# A two-helix minibinder against a lytic transglycosylase-like protein

The target is a soluble lytic murein transglycosylase-like protein from Burkholderiales, possibly a single domain of it: MNRISLIAFSGAIATAAAHAQPALNARPETVHTPNTCLLQAASYHGVNPLILRAIVYHESRDNPNLVLRNTNGTEDLGLAGLNTVHLAELARYGIRREQLLDGCVNMYVAAWHLRKQVSQYGNTWTAVGSYHSKTPVHRDRYAKQIYDVLLAWRAVP

The starting binder has 65 residues: MISEEVDEKMDRMIEITKKLEENAKAGPENAKYSKEEVKKLRKEADKLRKEVDEKFYEPLQQLLI

Here is the predicted structure of the unmutated complex.
């Protein structure tokens, strides 16, 4: 499976069972901007787009080419800081390391990763923190960091 | 202010999870908190998590309509 299959899954009815893909209203003029891809990725995977946007800002300050090397030999890649530990699973979809430096691909994979946390923990700050870490102190600290980004943007109730 | 309240609750949650991590790493012979105190701290953290979800996460979802 390849990157085209992932995009086709988001932009086409390649599988009639794509229940998390309710809207296929993407227009050519909106397909390839960072904000367009973010909104499409969030809609496709059924995650909150403001949370996803805040994760992207927090992880890379909107730099799709960011590469951070971790002490355990893994790397955090691109807009949403996706860890290379995910590459084994992503290979089934034709997504390799270099493609995570593509901003649109990165955001779709990030939404997929966030969706897994939301499926496990619900629409909660625990799910947001679990995007980063399952260790309670690191999880809760990350959730606060994302909250702080939203607060700074005045995206609060 | 709701934002101040949420911020304080999240900071307290972090403080609690740090205390519990340190206590667990110290082991039973060096633990600073009894089993009863750990149980109380966990209950407080769980309550705080529910409150911040209700006060901020749920309304945030509504702003996207």
């Amino acid at each position: 499976m390849n990157r085209i299959s992932l995009i086709a899954f988001s932009g086409a009815i390649a599988t009639a069972a794509a229940h998390a893909q309710p809207a296929l209203n993407a227009r050519p003029e909106t397909v390839h901007t960072p904000n367009t891809c973010l909104l499409q990725a969030a809609s496709y995977h059924g995650v909150n787009p403001l949370i996803l946007r805040a994760i992207v800002y927090h992880e890379s300050r909107d730099n799709p080419n960011l590469v951070l090397r971790n002490t355990n030999g893994t790397e955090d890649l691109g807009l949403a800081g996706l860890n290379t530990v995910h590459l084994a699973e992503l290979a089934r979809y034709g997504i390799r390391r270099e493609q995570l430096l593509d901003g649109c691909v990165n955001m779709y994979v990030a939404a997929w990763h966030l969706r897994k946390q939301v499926s496990q923990y619900g629409n909660t700050w625990t799910a947001v923190g679990s995007y980063h870490s399952k260790t309670p102190v690191h999880r809760d600290r990350y959730a606060k960091q994302i909250y702080d980004v939203l607060l700074a943007w005045r995206a609060v109730p | 202010m709701i934002s101040e309240e949420v911020d304080e609750k999240m900071d307290r949650m972090i403080e609690i999870t740090k205390k519990l991590e340190e206590n667990a790493k110290a082991g039973p012979e060096n633990a600073k908190y009894s089993k009863e105190e750990v149980k109380k701290l966990r209950k407080e953290a769980d309550k705080l998590r529910k409150e911040v979800d209700e006060k901020f996460y749920e309304p945030l979802q509504q702003l996207l309509i």

The site is largely helical. Binder helix 1 runs past the target's Tyr147, Lys144 and Asp140 toward Val137. Helix 2 crosses the target's Trp125 and Asn123 and reaches Ile51 and Asn48.

All structures and binding effects here are computed, not measured. Each variant is compared with the baseline, the best design up to that point.

## Histidine in place of Lys55

This swap is a predicted regression from the baseline. Binder Lys55, on helix 2, only grazes the target's Pro157, yet with histidine the model cannot place the binder reliably. So faint a contact does not explain the result.

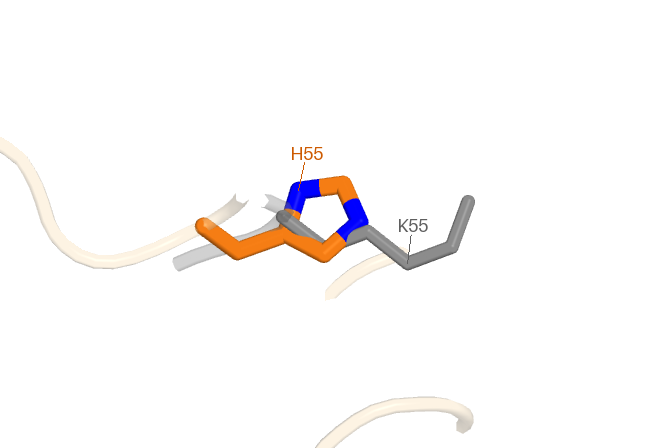
Histidine in place of Lys55, with no target residue near enough to draw; close-ups show old side chains in gray, new ones in orange and target residues in blue. These views use one predicted model apiece and draw its polar contacts as dashes; the discussion ignores those that don't recur across predictions.

## Leucine in place of Met10

Leucine here is a probable impairment to binding. Binder Met10, on helix 1, lies against the target's Trp125, Ala143, Lys144 and Tyr147, and the variant has no dependable pose. Both side chains are hydrophobic, so methionine's unbranched, flexible shape may be what fits.

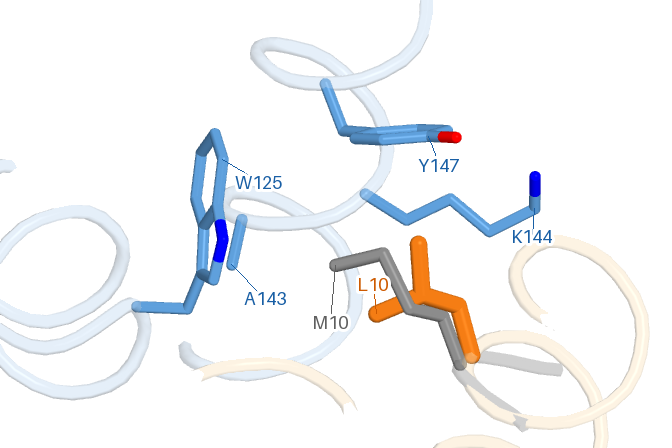
Leucine in place of Met10, with target Trp125, Ala143, Lys144 and Tyr147.

## Leucine in place of Ile2, isoleucine in place of Met13, tyrosine in place of Leu64

The model says these swaps together strengthen the interface. Binder position 2 makes no lasting contact before or after. Ile13 rests against the target's Asp140, which methionine only brushed. Near the end of helix 2, Tyr64 keeps leucine's contact with target Asn48 and trades Pro49 for Leu50. Closer packing at either position could help, but no swap is isolated. All three enter the baseline.

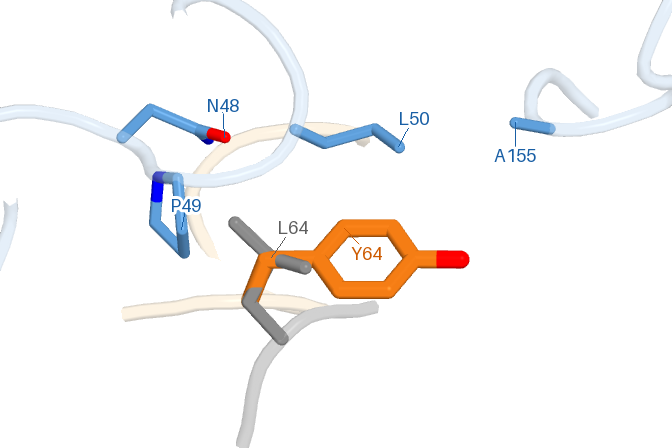
Tyrosine in place of Leu64, with target Asn48, Pro49, Leu50 and Ala155.

## Tyrosine in place of Asp11, methionine in place of Ile13, leucine in place of Tyr57

Predicted affinity is severely compromised, and the binder's placement becomes uncertain. In the baseline, binder Asp11 forms a salt bridge with target Lys144, Ile13 meets Asp140, and Tyr57 covers Asn123, Thr124, Trp125 and Val128. The variant removes both a charge pair and a broad aromatic contact, so the blame cannot be assigned.

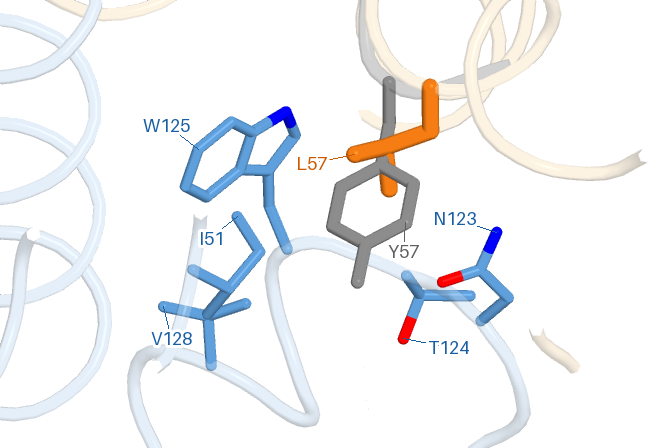
Leucine in place of Tyr57, with target Ile51, Asn123, Thr124, Trp125 and Val128.

## Proline in place of Tyr64

The prediction is a step down from the baseline. Binder Tyr64 leans on the target's Asn48 and Leu50, while proline holds no steady contact. Binder Phe56 picks up target Leu150, evidently without compensating. Proline has little reach and lacks the backbone NH that a helix uses, and either could matter.

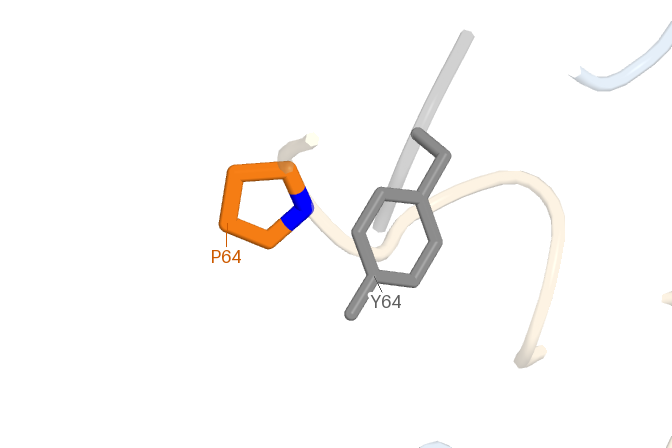
Proline in place of Tyr64, with the old binder laid onto the new pose and no target residue close enough to draw.

## Methionine in place of Asp7

A large impairment is probable, and no trustworthy pose emerges. Binder Asp7, on helix 1, touches the target's Lys144 and forms a salt bridge with it, while sitting near the like-charged Asp148. Methionine removes both attraction and repulsion, and its long nonpolar chain may suit this charged patch poorly.

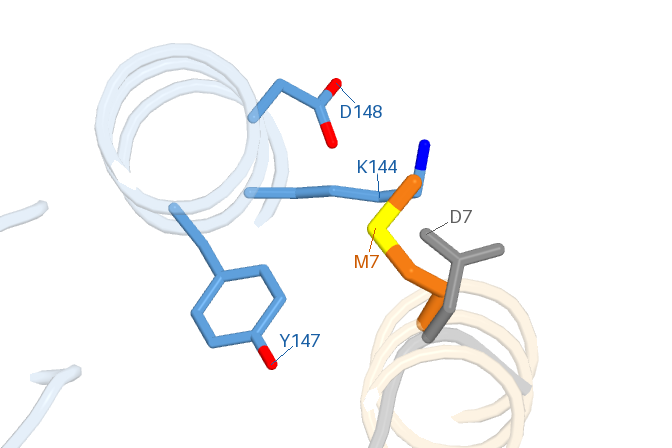
Methionine in place of Asp7, with target Lys144, Tyr147 and Asp148.

## Lysine in place of Arg49

The model has this swap weakening the interface. Binder Arg49, on helix 2, forms a salt bridge with target Asp140 despite the nearby Arg139. Lysine loses the bridge but stays close to that like charge, and binder Tyr57 slips off target Val128. Arginine's longer reach and broad guanidinium group probably make the pairing possible.

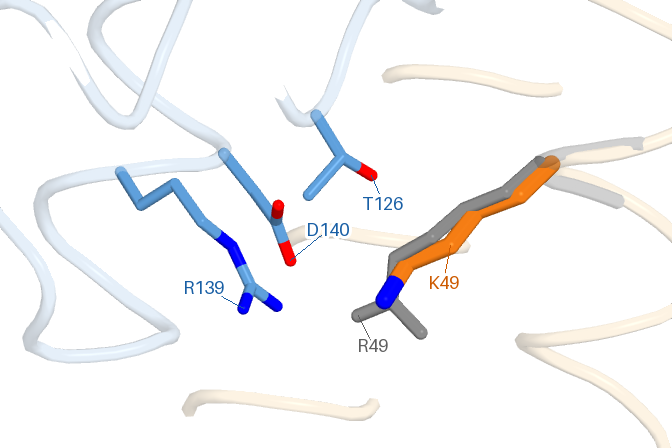
Lysine in place of Arg49, with target Thr126, Arg139 and Asp140.

## Tyrosine in place of Phe56, histidine in place of Tyr57, tyrosine in place of Ile65

Computed affinity is compromised. Binder Tyr56 adds a hydrogen bond to the target's Pro157 backbone but gives up phenylalanine's contact with Trp125. His57 keeps none of tyrosine's packing, and position 65 stays unengaged.

The pose shifts: binder Leu60 moves onto target Asn123 and Thr124, and the backbone of binder Pro59 replaces Gln61 in bonding to target Asn48. Binder Met10 leaves target Ala143, and Tyr64 leaves Leu50. Lost aromatic packing is a plausible cause, though the swaps cannot be separated.

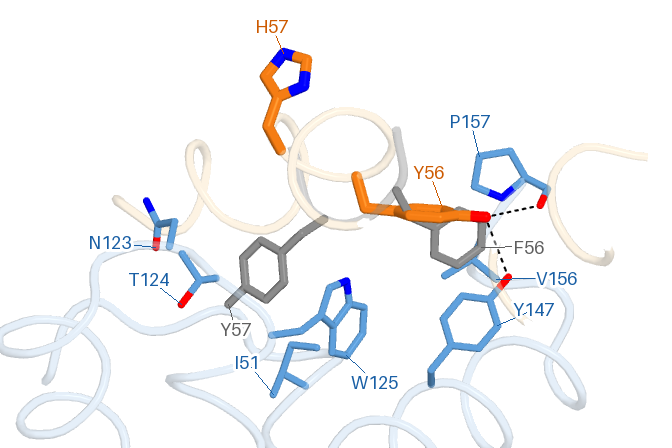
Tyrosine in place of Phe56 and histidine in place of Tyr57, with target residues including Asn123, Trp125, Tyr147 and Pro157.

## Alanine in place of Val6

This variant is a predicted improvement on the baseline. Like valine, binder Ala6 sits against the target's Tyr147, although the backbone hydrogen bond between binder Ser3 and that tyrosine disappears. The contacts show no obvious gain. Alanine may fit more easily beside the ring, and it generally favors helices more than valine does. Ala6 joins the baseline.

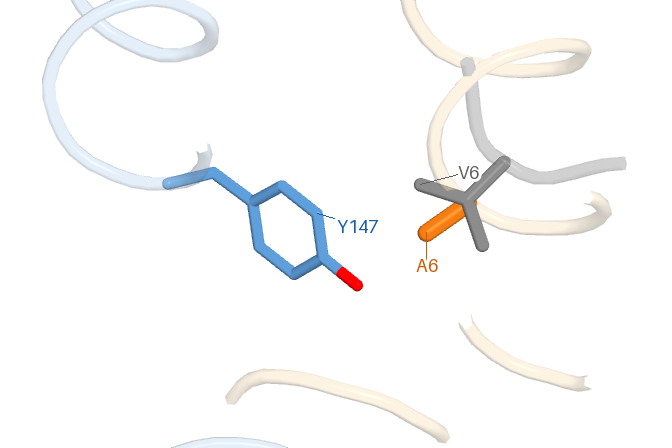
Alanine in place of Val6, with target Tyr147.

## Tryptophan in place of Tyr57

The probable effect on binding is an impairment. In this baseline, binder Tyr57 touches the target's Ile51, Asn123, Thr124, Trp125 and Val128. Tryptophan keeps them all and adds a hydrogen bond to the Asn123 backbone. The contacts do not account for the decline, though the larger ring may fit less comfortably.

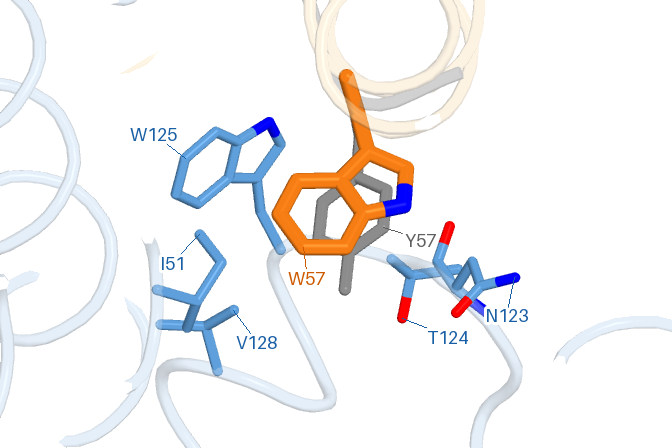
Tryptophan in place of Tyr57, with target Ile51, Asn123, Thr124, Trp125 and Val128.

## Aspartate in place of Thr17

According to the model, aspartate strengthens the interface. Binder Asp17, on helix 1, retains threonine's packing against target Pro136 and Val137 and brings a like charge near Asp140. That would ordinarily be unfavorable, so the gain is unexplained. Asp17 is carried forward.

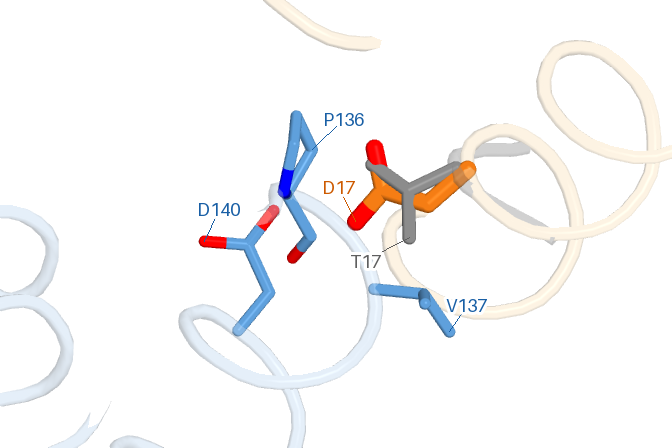
Aspartate in place of Thr17, with target Pro136, Val137 and Asp140.

## Isoleucine in place of Met10, asparagine in place of Asp53, serine in place of Tyr57

Expected affinity falls sharply, and the model settles on no convincing pose. All three original binder residues meet the target's Trp125: Met10 and Tyr57 lie against it, while Asp53 hydrogen-bonds to its backbone and touches Thr124. Disturbing this patch from several sides may explain the size of the loss, but no swap can be singled out.

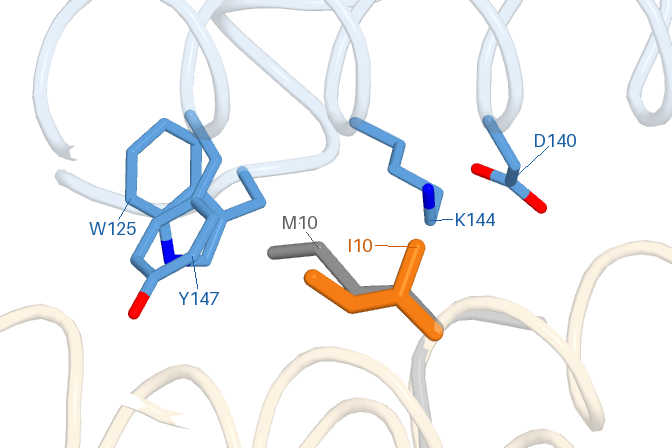
Isoleucine in place of Met10, laid onto the earlier design's pose, with target Trp125, Asp140, Lys144 and Tyr147.

## Threonine in place of Asp7

The prediction is essentially no change, and the baseline keeps Asp7. Binder Thr7 only skims the target's Lys144 and Tyr147, shedding both the salt bridge and the repulsion from Asp148. These may roughly cancel. The bridge therefore seems dispensable, which suggests that methionine's trouble here lies in its size or nonpolar character.

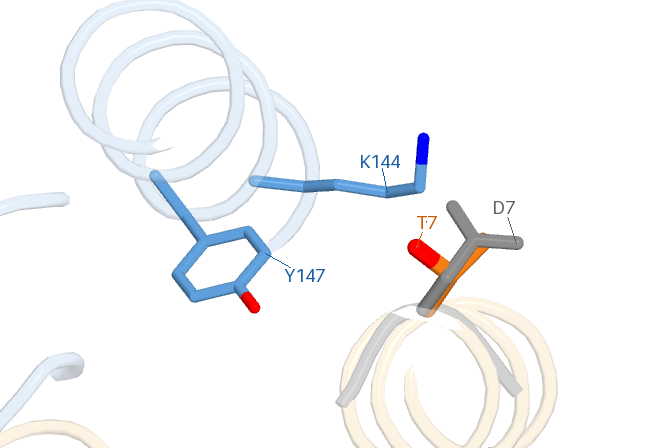
Threonine in place of Asp7, with target Lys144 and Tyr147.

## Tryptophan in place of Tyr57, with Asp17 present

On this baseline too, tryptophan is a probable impairment. Binder Trp57 bonds to the target's Asn123 backbone and gains Ile51, but loses Thr124. Binder Gln61 also loses its hydrogen bond to target Asn48. Both tryptophan variants suggest that a bigger ring and an extra bond are no substitute for tyrosine's fit.

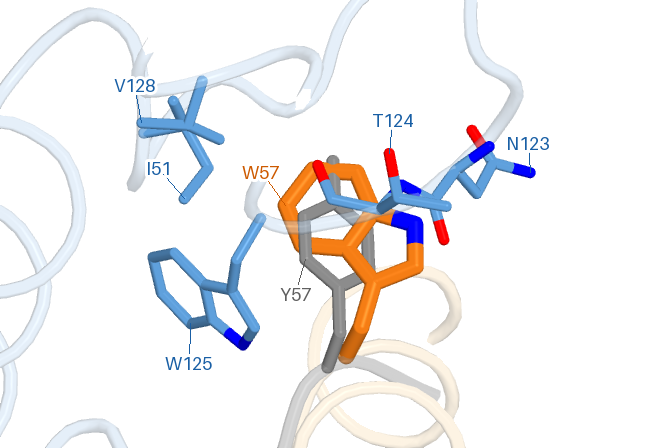
Tryptophan in place of Tyr57, beside target Ile51, Asn123, Thr124, Trp125 and Val128.

## Lysine in place of Leu2, isoleucine in place of Ala6, tyrosine in place of Glu21

The model says this set weakens the interface. Binder Leu2 now rests on target Pro157, a contact lysine drops. Ile6 still meets Tyr147, while Tyr21 loses glutamate's faint touch on Thr135 and Val137.

Elsewhere, binder Lys18 leaves target Val137 and the like-charged Arg141. Binder Met10 regains target Ala143, Phe56 regains Pro157, and Ser3 recovers its bond to Tyr147. The result fits a preference for a small residue at position 6, but the other swaps could equally be responsible.

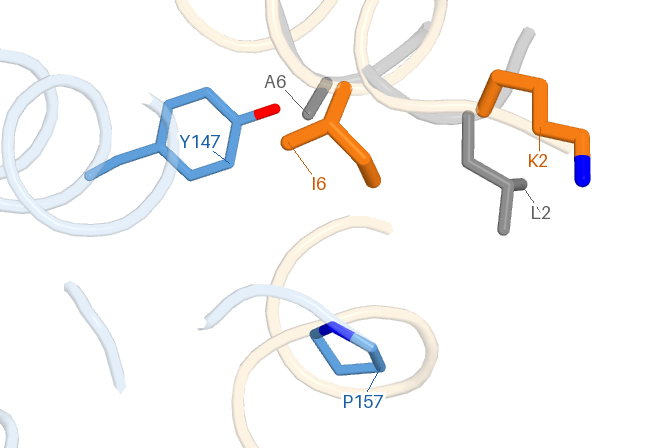
Isoleucine in place of Ala6 and lysine in place of Leu2, with target Tyr147 and Pro157.

## Histidine in place of Tyr57

Modelled affinity is compromised. Binder His57 touches the target's Asn123 and bonds to its backbone, but no longer reaches Thr124, Trp125 or Val128. Farther along helix 2, Gln61 loses its bond to target Asn48, and Tyr64 comes off Pro49 and Leu50. The smaller, more polar ring appears unable to keep this end of the helix seated.

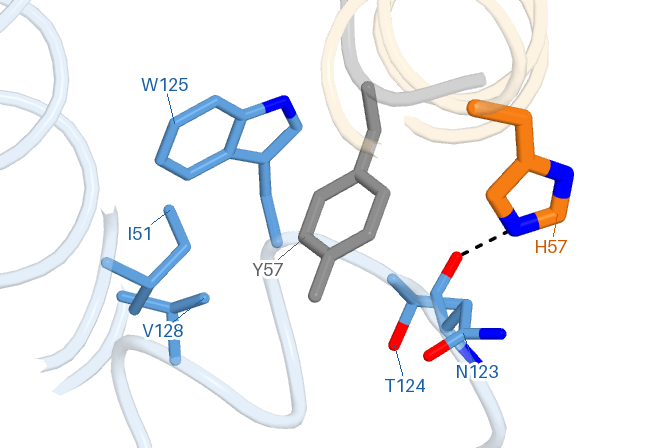
Histidine in place of Tyr57, with target Ile51, Asn123, Thr124, Trp125 and Val128.

## Aspartate in place of Met10

This is a large predicted regression, with the binding mode left unresolved. Binder Met10 lies among the target's Trp125, Lys144 and Tyr147. Aspartate is shorter and charged, and stripping water from it beside two aromatic rings is likely costly, even with a lysine nearby. Together with the leucine result, this suggests that both shape and hydrophobicity matter.

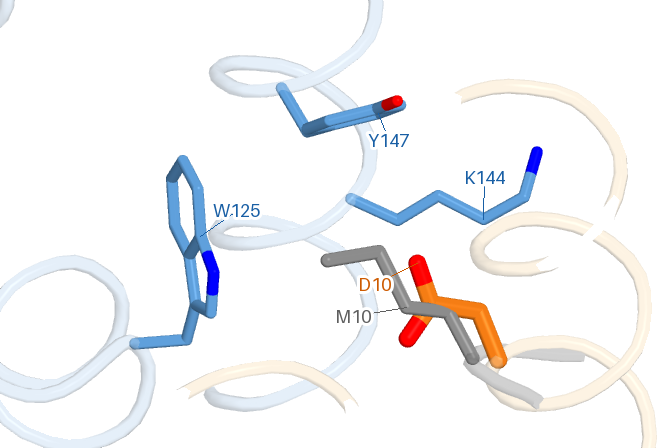
Aspartate in place of Met10, laid onto the earlier design's pose, with target Trp125, Lys144 and Tyr147.

## Lysine in place of Tyr57

Lysine here probably impairs binding heavily. It holds none of binder Tyr57's contacts with target Asn123, Thr124, Trp125 and Val128, and the pose moves. Binder Leu60, Gln61 and Tyr64 lose their holds on target Ile51, Asn48 and Leu50, respectively. A flexible, charged chain seems a poor replacement for a flat ring on this uncharged patch.

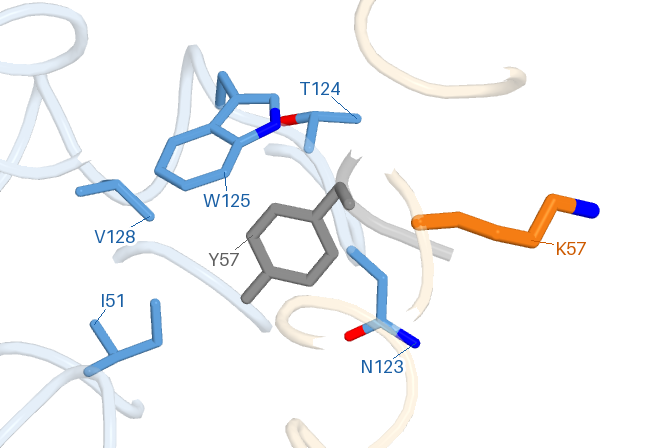
Lysine in place of Tyr57, with target Ile51, Asn123, Thr124, Trp125 and Val128.

## Asparagine in place of Leu63

The model finds the interface about as strong as before. Neither side chain at binder position 63 engages the target consistently, which probably explains the tolerance. Binder Phe56 gains contact with target Pro157 without an evident benefit. The baseline keeps Leu63.

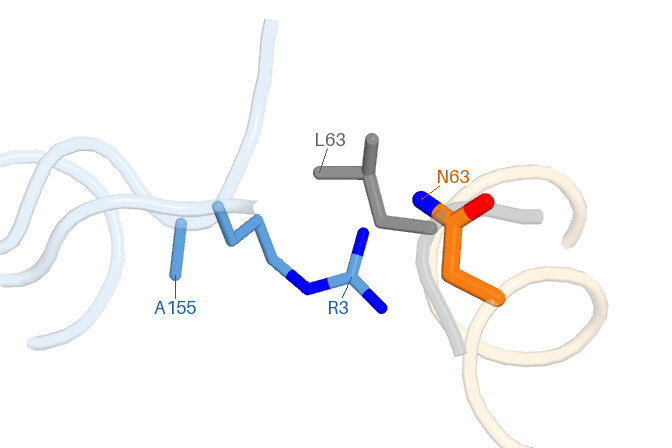
Asparagine in place of Leu63, with target Arg3 and Ala155.

## The resulting design

The best design overall carries Leu2, Ala6, Ile13, Asp17 and Tyr64: MLSEEADEKMDRIIEIDKKLEENAKAGPENAKYSKEEVKKLRKEADKLRKEVDEKFYEPLQQLYI

It is predicted to bind far better than the starting design, and its interface is modelled with confidence.

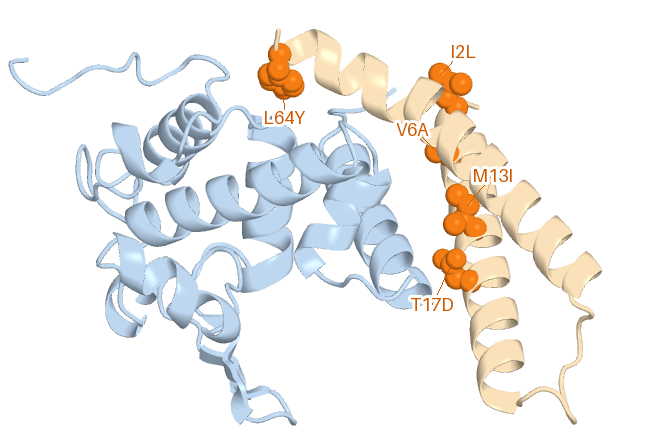
The whole final complex, with the target pale blue, the binder pale orange and side chains that differ from the start as orange spheres.

## What this target wants from a binder

The predictions favor an interface built around the target's Trp125, held by binder Met10 and Tyr57 with Val52 and Asp53 alongside. Position 10 appears to need a flexible, unbranched hydrophobic chain, since even leucine does worse. Position 57 favors tyrosine over tryptophan, histidine and especially lysine. Extra hydrogen bonds there do not bring better predicted binding.

Among the charged contacts, the predictions favor arginine at binder position 49, paired with target Asp140. Binder Asp7 and Asp11 both pair with target Lys144. Position 7 also accepts threonine, which is short and polar, while Asp11 is never tested alone.

Toward the edges, the model prefers alanine at binder position 6 against target Tyr147 and, for unclear reasons, aspartate at 17 by target Pro136 and Val137. Binder Leu2, Ile13 and Tyr64 are supported only as a group. Leu60, Gln61 and Tyr64 seat the end of helix 2 on the target's Asn48 to Ile51 stretch, and position 63 tolerates a polar swap.

The predictions argue most strongly against aspartate at binder position 10, lysine at 57 and methionine at 7. They also disfavor proline at 64, lysine at 49 and histidine at 55.